Nanobody Mutations at the Surface of a Sulfitobacter Sulfotransferase

A phenylalanine in a loop, just beyond an alanine-rich helix, was the most distinctive residue of this site on a sulfotransferase family protein from Sulfitobacter. All structures and binding outcomes below were computed, and none was measured.

Target sequence: MTMAPKTILPPEPAGFADFTRDLAADMGKTGWHFHKSTDGPFDRFQVLGERGCGTNVIRKTVQDALNIKRTEALGWKHGVPNMIALPPTFLTICAVRAPQKWAHSLYKRPWHAAPHVQSLGFVDFLRSPWESYVDKLGHFDGVAPRLHPLGEELQWDRHPITGARYENIFAMRNLKHRALLSLPTRGASVVYVSLDAFNAAPEAFLADLSAAFDLAFTEKGYAPVARRMGNRWTAAVETRAPAPDTWAADDITWMNSQLDSEIETALGFAP

Starting nanobody: DVQLVESGGGLVQPGGSLRLSCAASESSIAGYPMAWYRQGPGEQRELVAVITTASRTNYADSVKGRFTISRDNAKNMVYLLMSNLRPEDTAVYYCNRLFKKPWGQGTQVTVSS

A model of the two together, with the target as the first chain:
Amino acid sequence: MTMAPKTILPPEPAGFADFTRDLAADMGKTGWHFHKSTDGPFDRFQVLGERGCGTNVIRKTVQDALNIKRTEALGWKHGVPNMIALPPTFLTICAVRAPQKWAHSLYKRPWHAAPHVQSLGFVDFLRSPWESYVDKLGHFDGVAPRLHPLGEELQWDRHPITGARYENIFAMRNLKHRALLSLPTRGASVVYVSLDAFNAAPEAFLADLSAAFDLAFTEKGYAPVARRMGNRWTAAVETRAPAPDTWAADDITWMNSQLDSEIETALGFAP
Amino acid sequence: DVQLVESGGGLVQPGGSLRLSCAASESSIAGYPMAWYRQGPGEQRELVAVITTASRTNYADSVKGRFTISRDNAKNMVYLLMSNLRPEDTAVYYCNRLFKKPWGQGTQVTVSS
């Protein structure tokens, strides 16, 4: 058996094992974790995360309830976080979701997926390369239209180092989550929150966030979101096979074989 | 549902202190963030203090340094210790789970010389 050449990555910084252990413990307990690298004050926040992880509902909830302003300055929320520098007054909120629920949701509403990806049945969708395109300019605020023309490939959704398309959605997940886990090493104050935990106890999340980062509540406070956040997803193809009610064992085995188990464990998701 | 009864209000001179109590029944408060609110004459209800399930706290700027929220989960109680009271602290004070309605009767605090 021949091992494939490894991509050279920077060494793990000191304290990273402690960080991931503490992260996993908190994610298993409450479903969120707070890493505070600076003392504040915190004046801006951005929610980052993959499609299907609740980035819009979490952003709206925080924006409404806490005295901190939304920003898009850290780049595209679904992209790979690769900023050169992070202001010490920024709070980065990383929305994550258990991998089977995430993949299921992505198949049902494959935001930005190229039409040929949208045409795949579920089994092939889990196993085929991922490709995105610019389906609507408003989805990519902050980038000039000549840089991402309507109908063209969204190259920001390629591997940021090699330029290759992700071989499947789980390869994409692995890289994007590894990048989210790198934020503490950049000196960022970072929040990790699972969508399911947020939905189960949004008031507890807001109370913990307020206390951890000394954020005042607004007069509006929290109320459940009455309407679905964001635009409706609309397929670019005429027909799509429905998602299965339950996953076949082979599909679960495939997913688990493709996930980075160390990253999933660090985020509190048991395989 | 948790049932909450506030007490401990009264008339006090500026600079004085009061301790408000919130007795919970029917259900434990241990799993919920708890808060004190107040509503002054002709004013909207204002969030004053929050305590998390792990007993971490945060306060409105107007009371920071003067008010202390605490909880005793074993006794199913929440407290608000108010010190260095000012006339503008005059309000009906309410205890509840953070962001939850309906409100109880509250307890009146009047700060007047």
């Amino acid at each position: 058996m021949t091992m494939a050449p490894k991509t050279i990555l920077p060494p793990e910084p000191a304290g990273f094992a402690d960080f991931t252990r503490d992260l996993a413990a908190d994610m298993g307990k409450t479903g969120w974790h707070f890493h505070k690298s600076t003392d504040g004050p915190f004046d801006r926040f951005q929610v980052l995360g993959e499609r299907g992880c609740g980035t819009n509902v979490i952003r709206k909830t925080v924006q409404d309830a806490l005295n901190i302003k939304r920003t898009e300055a850290l780049g595209w929320k679904h992209g790979v976080p690769n900023m050169i520098a992070l202001p010490p007054t920024f709070l980065t909120i990383c929305a994550v979701r258990a991998p089977q629920k995430w993949a299921h949701s992505l198949y049902k509403r494959p935001w930005h997926a190229a039409p040929h990806v949208q045409s795949l049945g579920f089994v092939d969708f889990l196993r085929s390369p991922w490709e995105s395109y610019v389906d609507k300019l408003g989805h990519f605020d902050g980038v000039a239209p000549r840089l991402h023309p309507l109908g063209e490939e969204l190259q920001w959704d390629r591997h940021p180092i090699t330029g290759a398309r992700y071989e499947n959605i789980f390869a994409m997940r692995n890289l994007k989550h590894r990048a989210l886990l790198s934020l503490p090493t950049r000196g960022a104050s970072v929040v990790y929150v699972s969508l399911d935990a947020f939905n189960a106890a949004p008031e507890a999340f807001l109370a913990d966030l307020s206390a951890a980062f000394d954020l005042a509540f607004t007069e509006k406070g929290y109320a459940p979101v009455a309407r679905r956040m964001g635009n409706r997803w609309t397929a670019a193809v005429e027909t799509r096979a429905p998602a299965p009610d339950t996953w076949a064992a082979d599909d679960i085995t495939w997913m688990n074989s493709q996930l980075d188990s160390e990253i999933e464990t660090a985020l509190g998701f048991a395989p | 549902d948790v049932q909450l009864v506030e007490s401990g209000g009264g008339l006090v001179q500026p600079g004085g202190s009061l301790r408000l109590s919130c007795a919970a029944s029917e259900s434990s408060i241990a799993g919920y963030p708890m808060a004190w609110y107040r509503q002054g004459p002709g004013e909207q209800r204002e969030l004053v203090a929050v305590i998390t399930t792990a007993s971490r706290t945060n306060y409105a700027d107007s009371v920071k340094g003067r008010f202390t929220i605490s909880r005793d989960n074993a006794k199913n109680m929440v407290y608000l210790l108010m010190s260095n009271l000012r006339p503008e602290d005059t309000a009906v004070y309410y205890c509840n789970r953070l962001f939850k309605k309906p409100w109880g009767q509250g307890t009146q605090v009047t700060v007047s010389s």

Numbering runs sequentially along each chain, without an antibody scheme. That phenylalanine, target F217, lay against binder L47, V50, L98 and F99. Binder P33 and T52 rested on the helix and N58 hydrogen-bonded near its end, while K64 and K100 paired with target D214 and E203, respectively.

The first trial was S28->T + A54->E, at CDR1 and CDR2 positions with no steady target contact. The variant's predicted association was favored over the starting design's, and it became the working design. E54 formed a salt bridge with target K29, T28 stayed clear, and L98 and F99 lost contact with target F217 and L206, respectively. The bridge may have helped, but neither mutation was isolated.

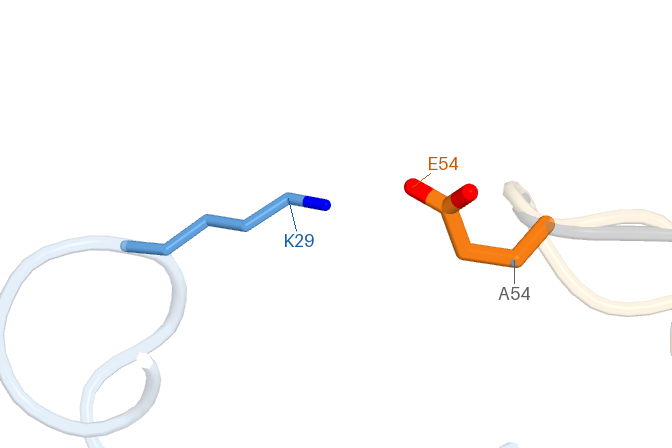
A54->E with target K29, showing the old side chain in gray, the new in orange and the target in blue. Throughout, dashed lines are the polar contacts of just the one model drawn; the text goes by what most predictions agree on, which may be fewer bonds.

Trial 2, R56->F, replaced a CDR2 arginine that only grazed target A211. The predicted affinity was much lower. F56 grazed the same alanine, so the contacts did not explain the loss.

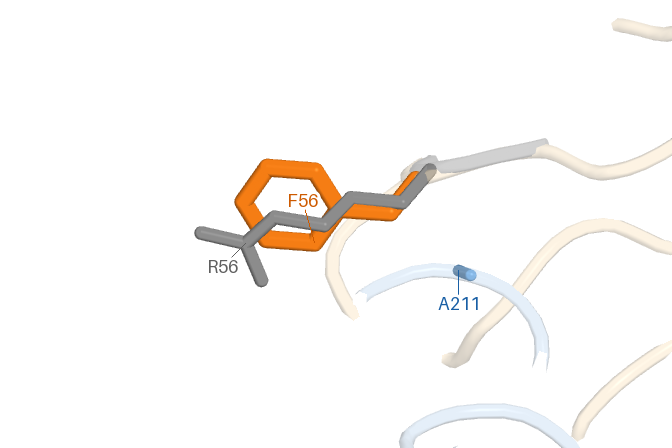
R56->F with target A211.

Trial 3 was T52->M + N58->V in CDR2. T52 had rested on target A207, and N58 had hydrogen-bonded to target S210 and the backbones of S210 and L215. Relative to the working design, the pair seemed to strongly disfavor modelled complex formation. No reliable pose emerged. Valine's side chain cannot hydrogen-bond, and methionine may have crowded the helix.

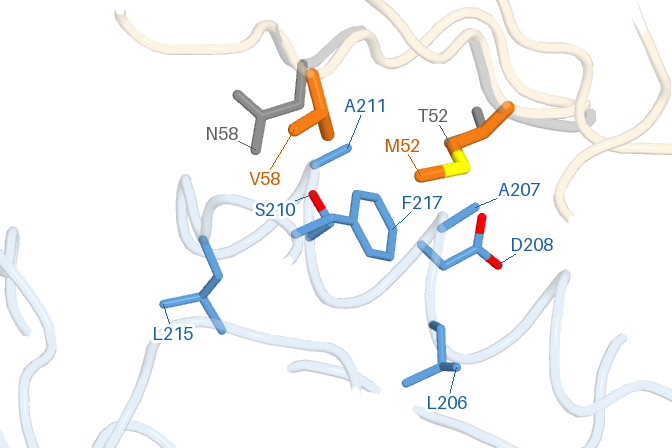
T52->M + N58->V laid onto the earlier pose, with target A207, S210 and L215.

Trial 4, P33->S, changed the CDR1 proline lying against target E203, A204 and A207. According to the model, it likely diminished binding greatly. The binder's placement became uncertain. Proline offers a compact nonpolar surface and stiffens its loop, and serine probably lost both advantages.

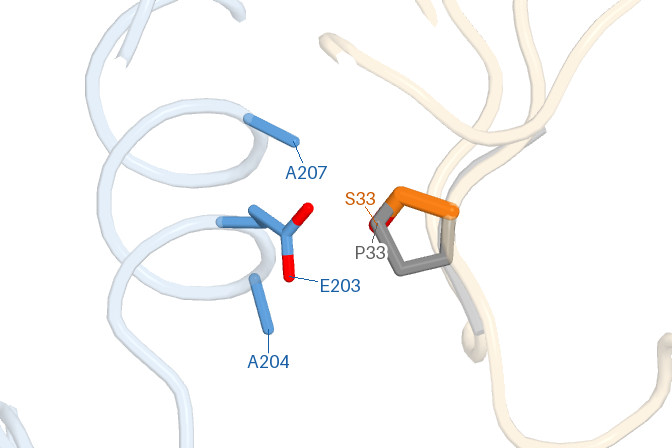
P33->S with target E203, A204 and A207.

Trial 5, E54->T + L98->F, replaced the partner of target K29 and a CDR3 leucine touching target A207. Predicted association was strongly disfavored relative to the working design. The model found no convincing pose. Phenylalanine may have been too bulky against the helix, though threonine could have contributed.

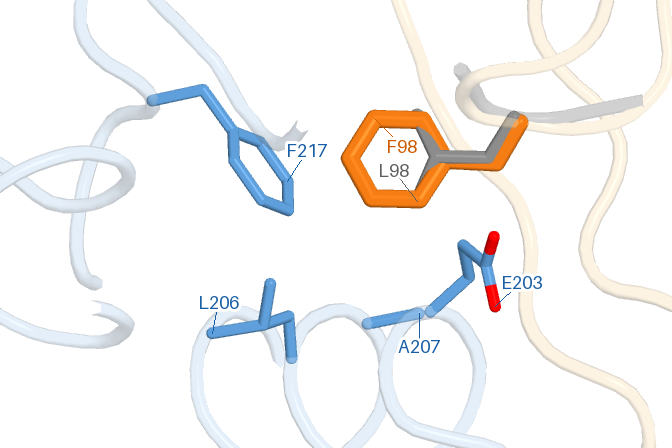
L98->F laid onto the earlier pose, with target E203, L206, A207 and F217.

Trial 6, P33->R + T52->W, changed two residues that both touched target A207. The computed affinity fell sharply, and no dependable pose remained. Alanines let a partner approach a helix closely, so there was plausibly little room for such large side chains.

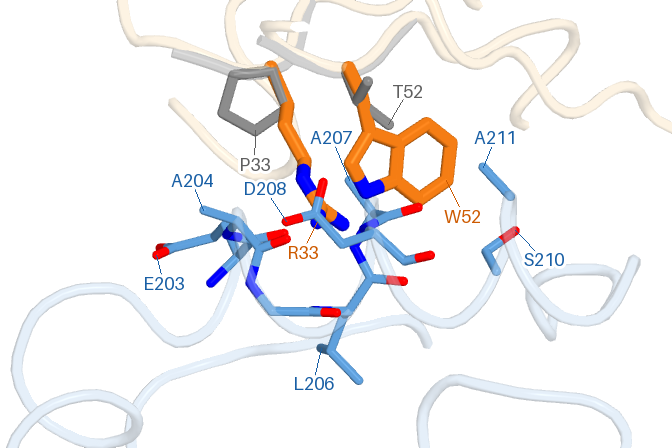
P33->R + T52->W laid onto the earlier pose, with target E203, A204 and A207.

Trial 7, E54->D + K101->E, shortened the acid paired with target K29 and reversed a CDR3 charge that had no steady contact. Modelled complex formation seemed about unaffected, and the working design was kept. D54 lay near the like charge of target D208, which gained a salt bridge with binder R56, while E101 stayed clear. The new bridge may have offset the repulsion and the lost pairing.

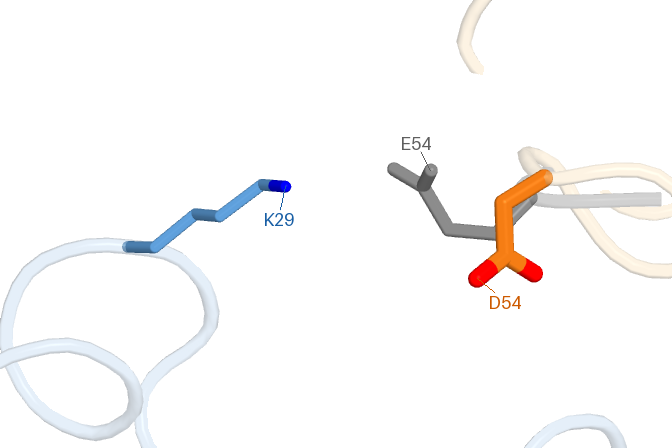
E54->D with target K29.

Trial 8 was V50->T + F99->L. V50 in CDR2 had touched target F217, and F99 in CDR3 had lain against target E203, F217, G221 and Y222. The model indicated that binding was likely much weaker. It could not place the variant confidently. An added hydroxyl and a lost aromatic ring may each have spoiled the nonpolar cover over F217.

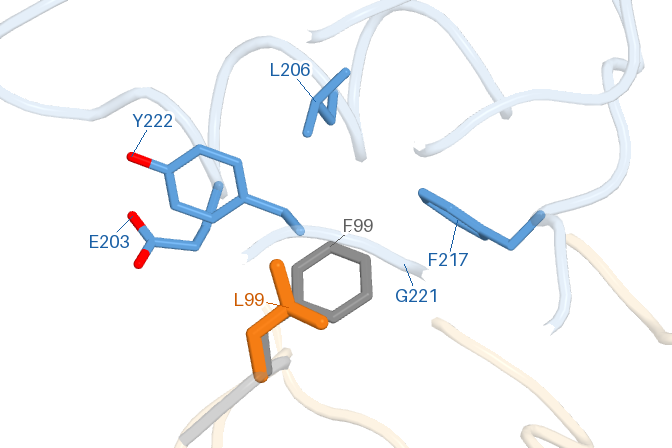
F99->L laid onto the earlier pose, with target E203, L206, F217, G221 and Y222.

Trial 9, T28->S + R56->M, restored serine at a position off the interface and replaced the arginine grazing target A211. Predicted association was on par with the working design, which stayed. S28 made no steady contact, and M56 leaned on target D208. Perhaps a long, flexible chain could stand in for arginine where a rigid ring could not.

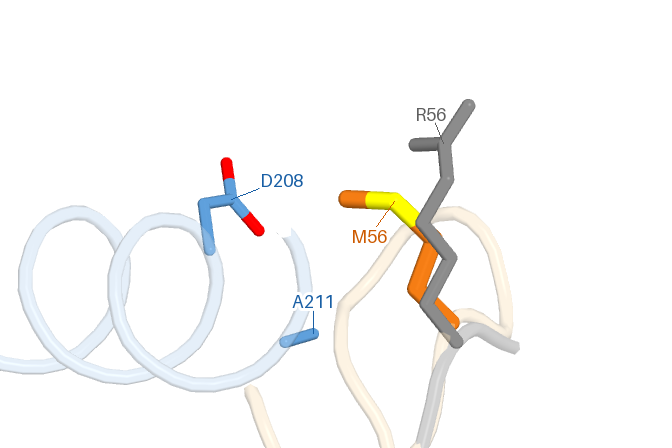
R56->M with target D208 and A211.

Trial 10, N58->Q, lengthened the amide bonded to target S210 and L215 by one carbon. The predicted affinity was far lower, with no trustworthy pose. Since the functional group was unchanged, geometry was the likely cause: backbone partners have little freedom to move toward a displaced amide.

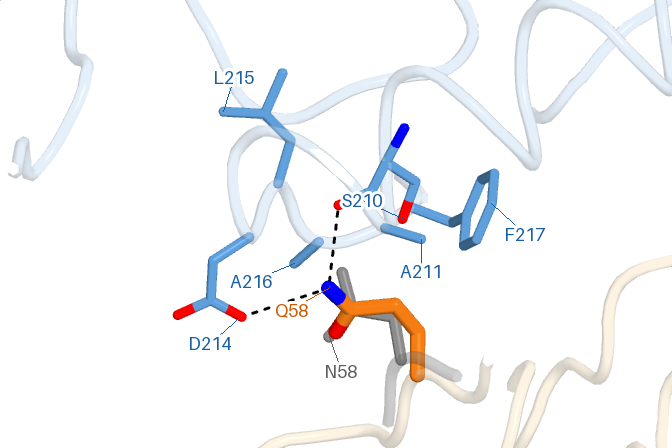
N58->Q with target S210, L215 and their neighbors.

Trial 11, N58->H + F99->Y, changed that same asparagine and the ring lying against target F217 and Y222. The pair seemed to heavily disfavor computed complex formation. The pose was again unresolved. Histidine may have missed the hydrogen-bond geometry, or tyrosine's hydroxyl may have lacked room.

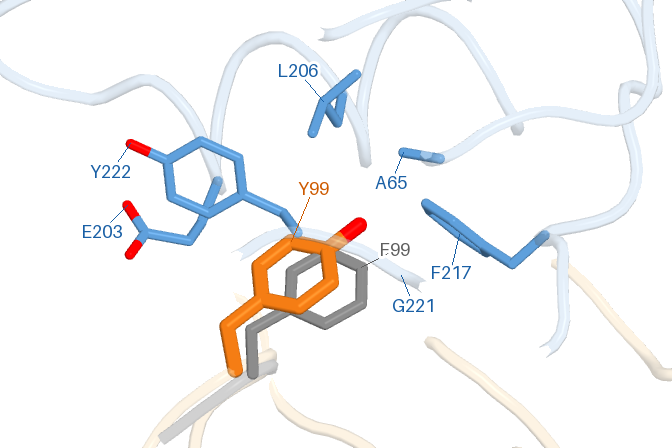
F99->Y laid onto the earlier pose, with target F217, G221 and Y222.

Trial 12, R56->T + N58->R, replaced the residues grazing target A211 and bonding to target S210 and L215. By the model's account, binding likely weakened greatly. Yet T56 still grazed A211, while R58 hydrogen-bonded to S210 and the L215 backbone, lay against both, and paired with target D214. L98 and F99 also regained their earlier contacts. However, K64 lost its bridge to D214, and the bond to the S210 backbone disappeared. Those losses, or the shorter residue at 56, may have outweighed the gains.

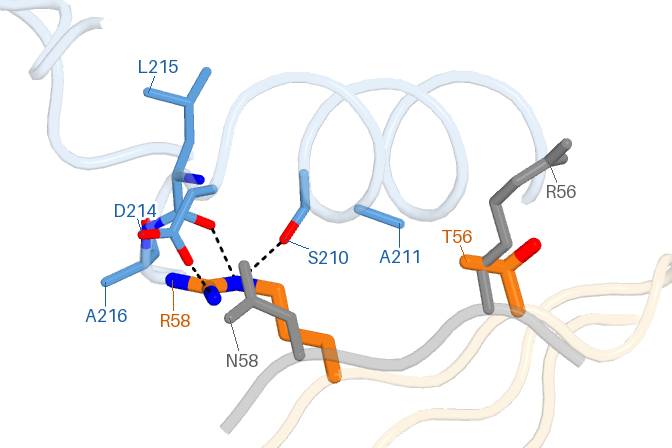
R56->T + N58->R with target S210, A211, D214 and L215.

Trial 13, T57->S, removed a methyl group from a CDR2 residue that just brushed target A211. Predicted association was favored over the working design, and the mutation was carried forward. S57 still brushed A211, but neighboring N58 now also packed against target S210. Losing the branch may have let the loop settle closer.

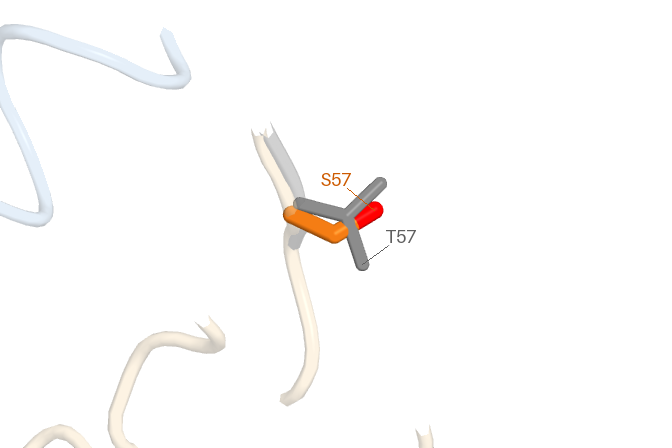
T57->S, with no target residue close enough to be drawn.

Trial 14, E54->A + R56->M, removed the partner of target K29 and the arginine beside target A211. The predicted affinity was about the same, and neither was adopted. A54 had no steady contact, and M56 grazed A211. This suggested that the K29 bridge was dispensable, despite its appearance in the first trial.

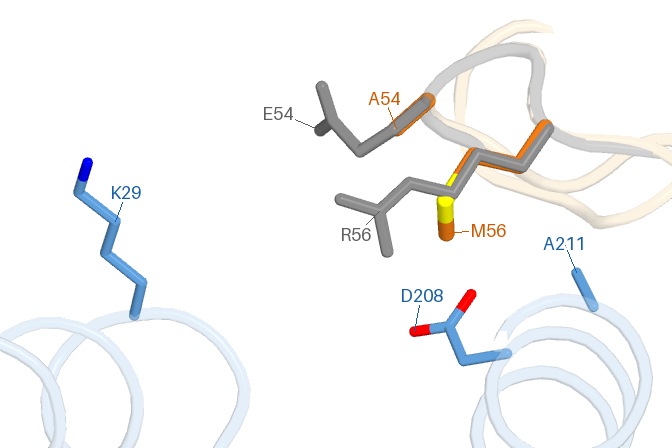
E54->A + R56->M with target K29, D208 and A211.

Trial 15, K100->Y, replaced the CDR3 lysine paired with target E203. Modelled complex formation seemed essentially unaffected, and lysine was retained. Y100 made no steady contact. The bridge probably contributed little, as is common where water competes for both charges.

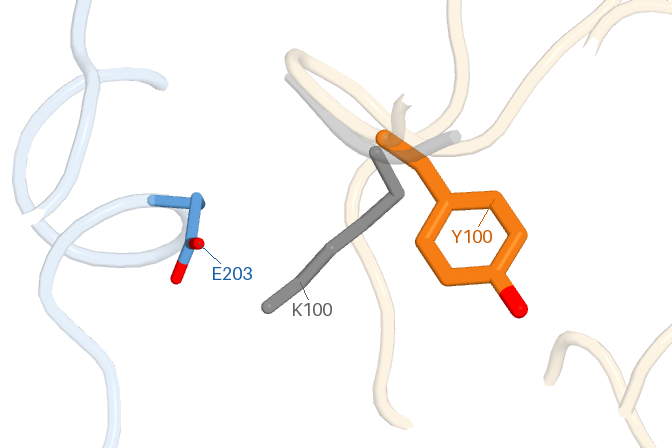
K100->Y with target E203.

Trial 16, V50->A + R56->T, shortened a valine then touching target A207 and F217 and the arginine beside target A211. The model suggested that binding likely dropped greatly. It gave no secure pose. Alanine may have left a gap over F217, but R56->T had also appeared in an earlier large loss, so the cause remained ambiguous.

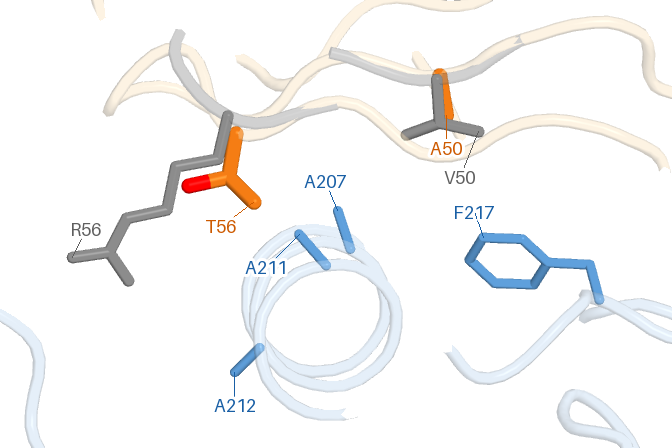
V50->A + R56->T laid onto the earlier pose, with target A207, A211 and F217.

Trial 17, T53->I + E54->D, changed a CDR2 threonine without steady contact and the acid paired with target K29. Predicted association was favored over the working design, and both were kept. I53 lightly touched target A204, D54 sat near the like-charged target D208, and R56 packed against target A211. Added nonpolar contact may have helped, although neither mutation was tested alone.

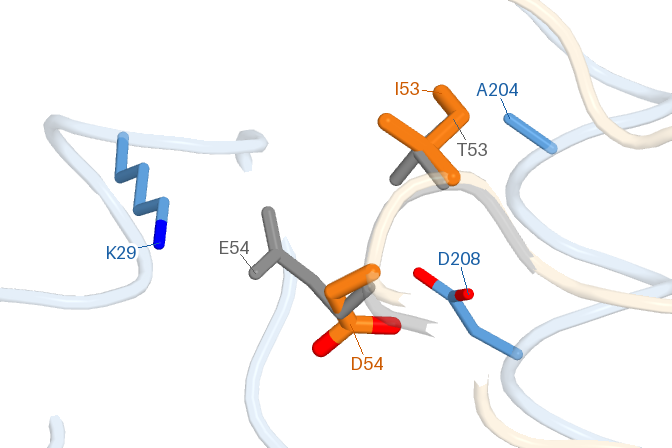
T53->I + E54->D with target K29, A204 and D208.

This variant, carrying S28->T + T53->I + A54->D + T57->S, was the best overall and was predicted to bind far better than the start. Its interface was modelled confidently and included a salt bridge from R56 to target D208.

Final nanobody: DVQLVESGGGLVQPGGSLRLSCAASESTIAGYPMAWYRQGPGEQRELVAVITIDSRSNYADSVKGRFTISRDNAKNMVYLLMSNLRPEDTAVYYCNRLFKKPWGQGTQVTVSS

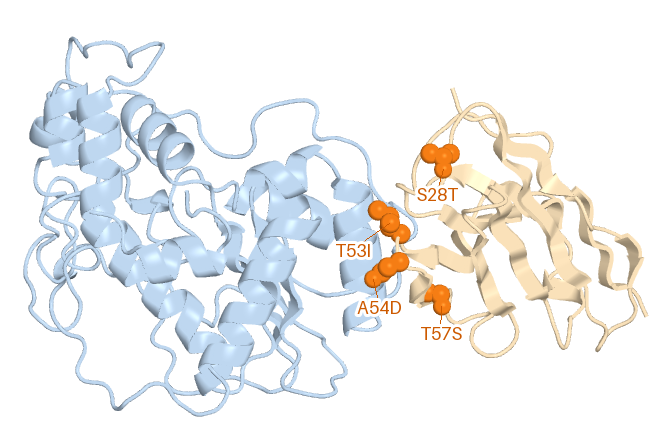
The final complex, with the target pale blue, the binder pale orange and side chains differing from the start as orange spheres.

The predictions favored a close, nonpolar fit over the target's helix and F217. Binder P33, T52 and L98 met target A207, with L47, V50 and the aromatic F99 around F217. Variants that enlarged, shrank or added polarity to this group fared badly, though only proline was tested singly, and L47 never changed. At the helix end, the predictions favored asparagine at binder 58, with its short reach to the target backbone, and a small serine at 57.

At the rim, they favored a long, flexible arginine or methionine at binder 56, and isoleucine at 53 together with aspartate at 54. Salt bridges to target K29 and E203 appeared optional, while the value of the one to D214 was unresolved. The changes to avoid were bulk against the helix, phenylalanine or possibly threonine at 56, and replacement of P33 or N58.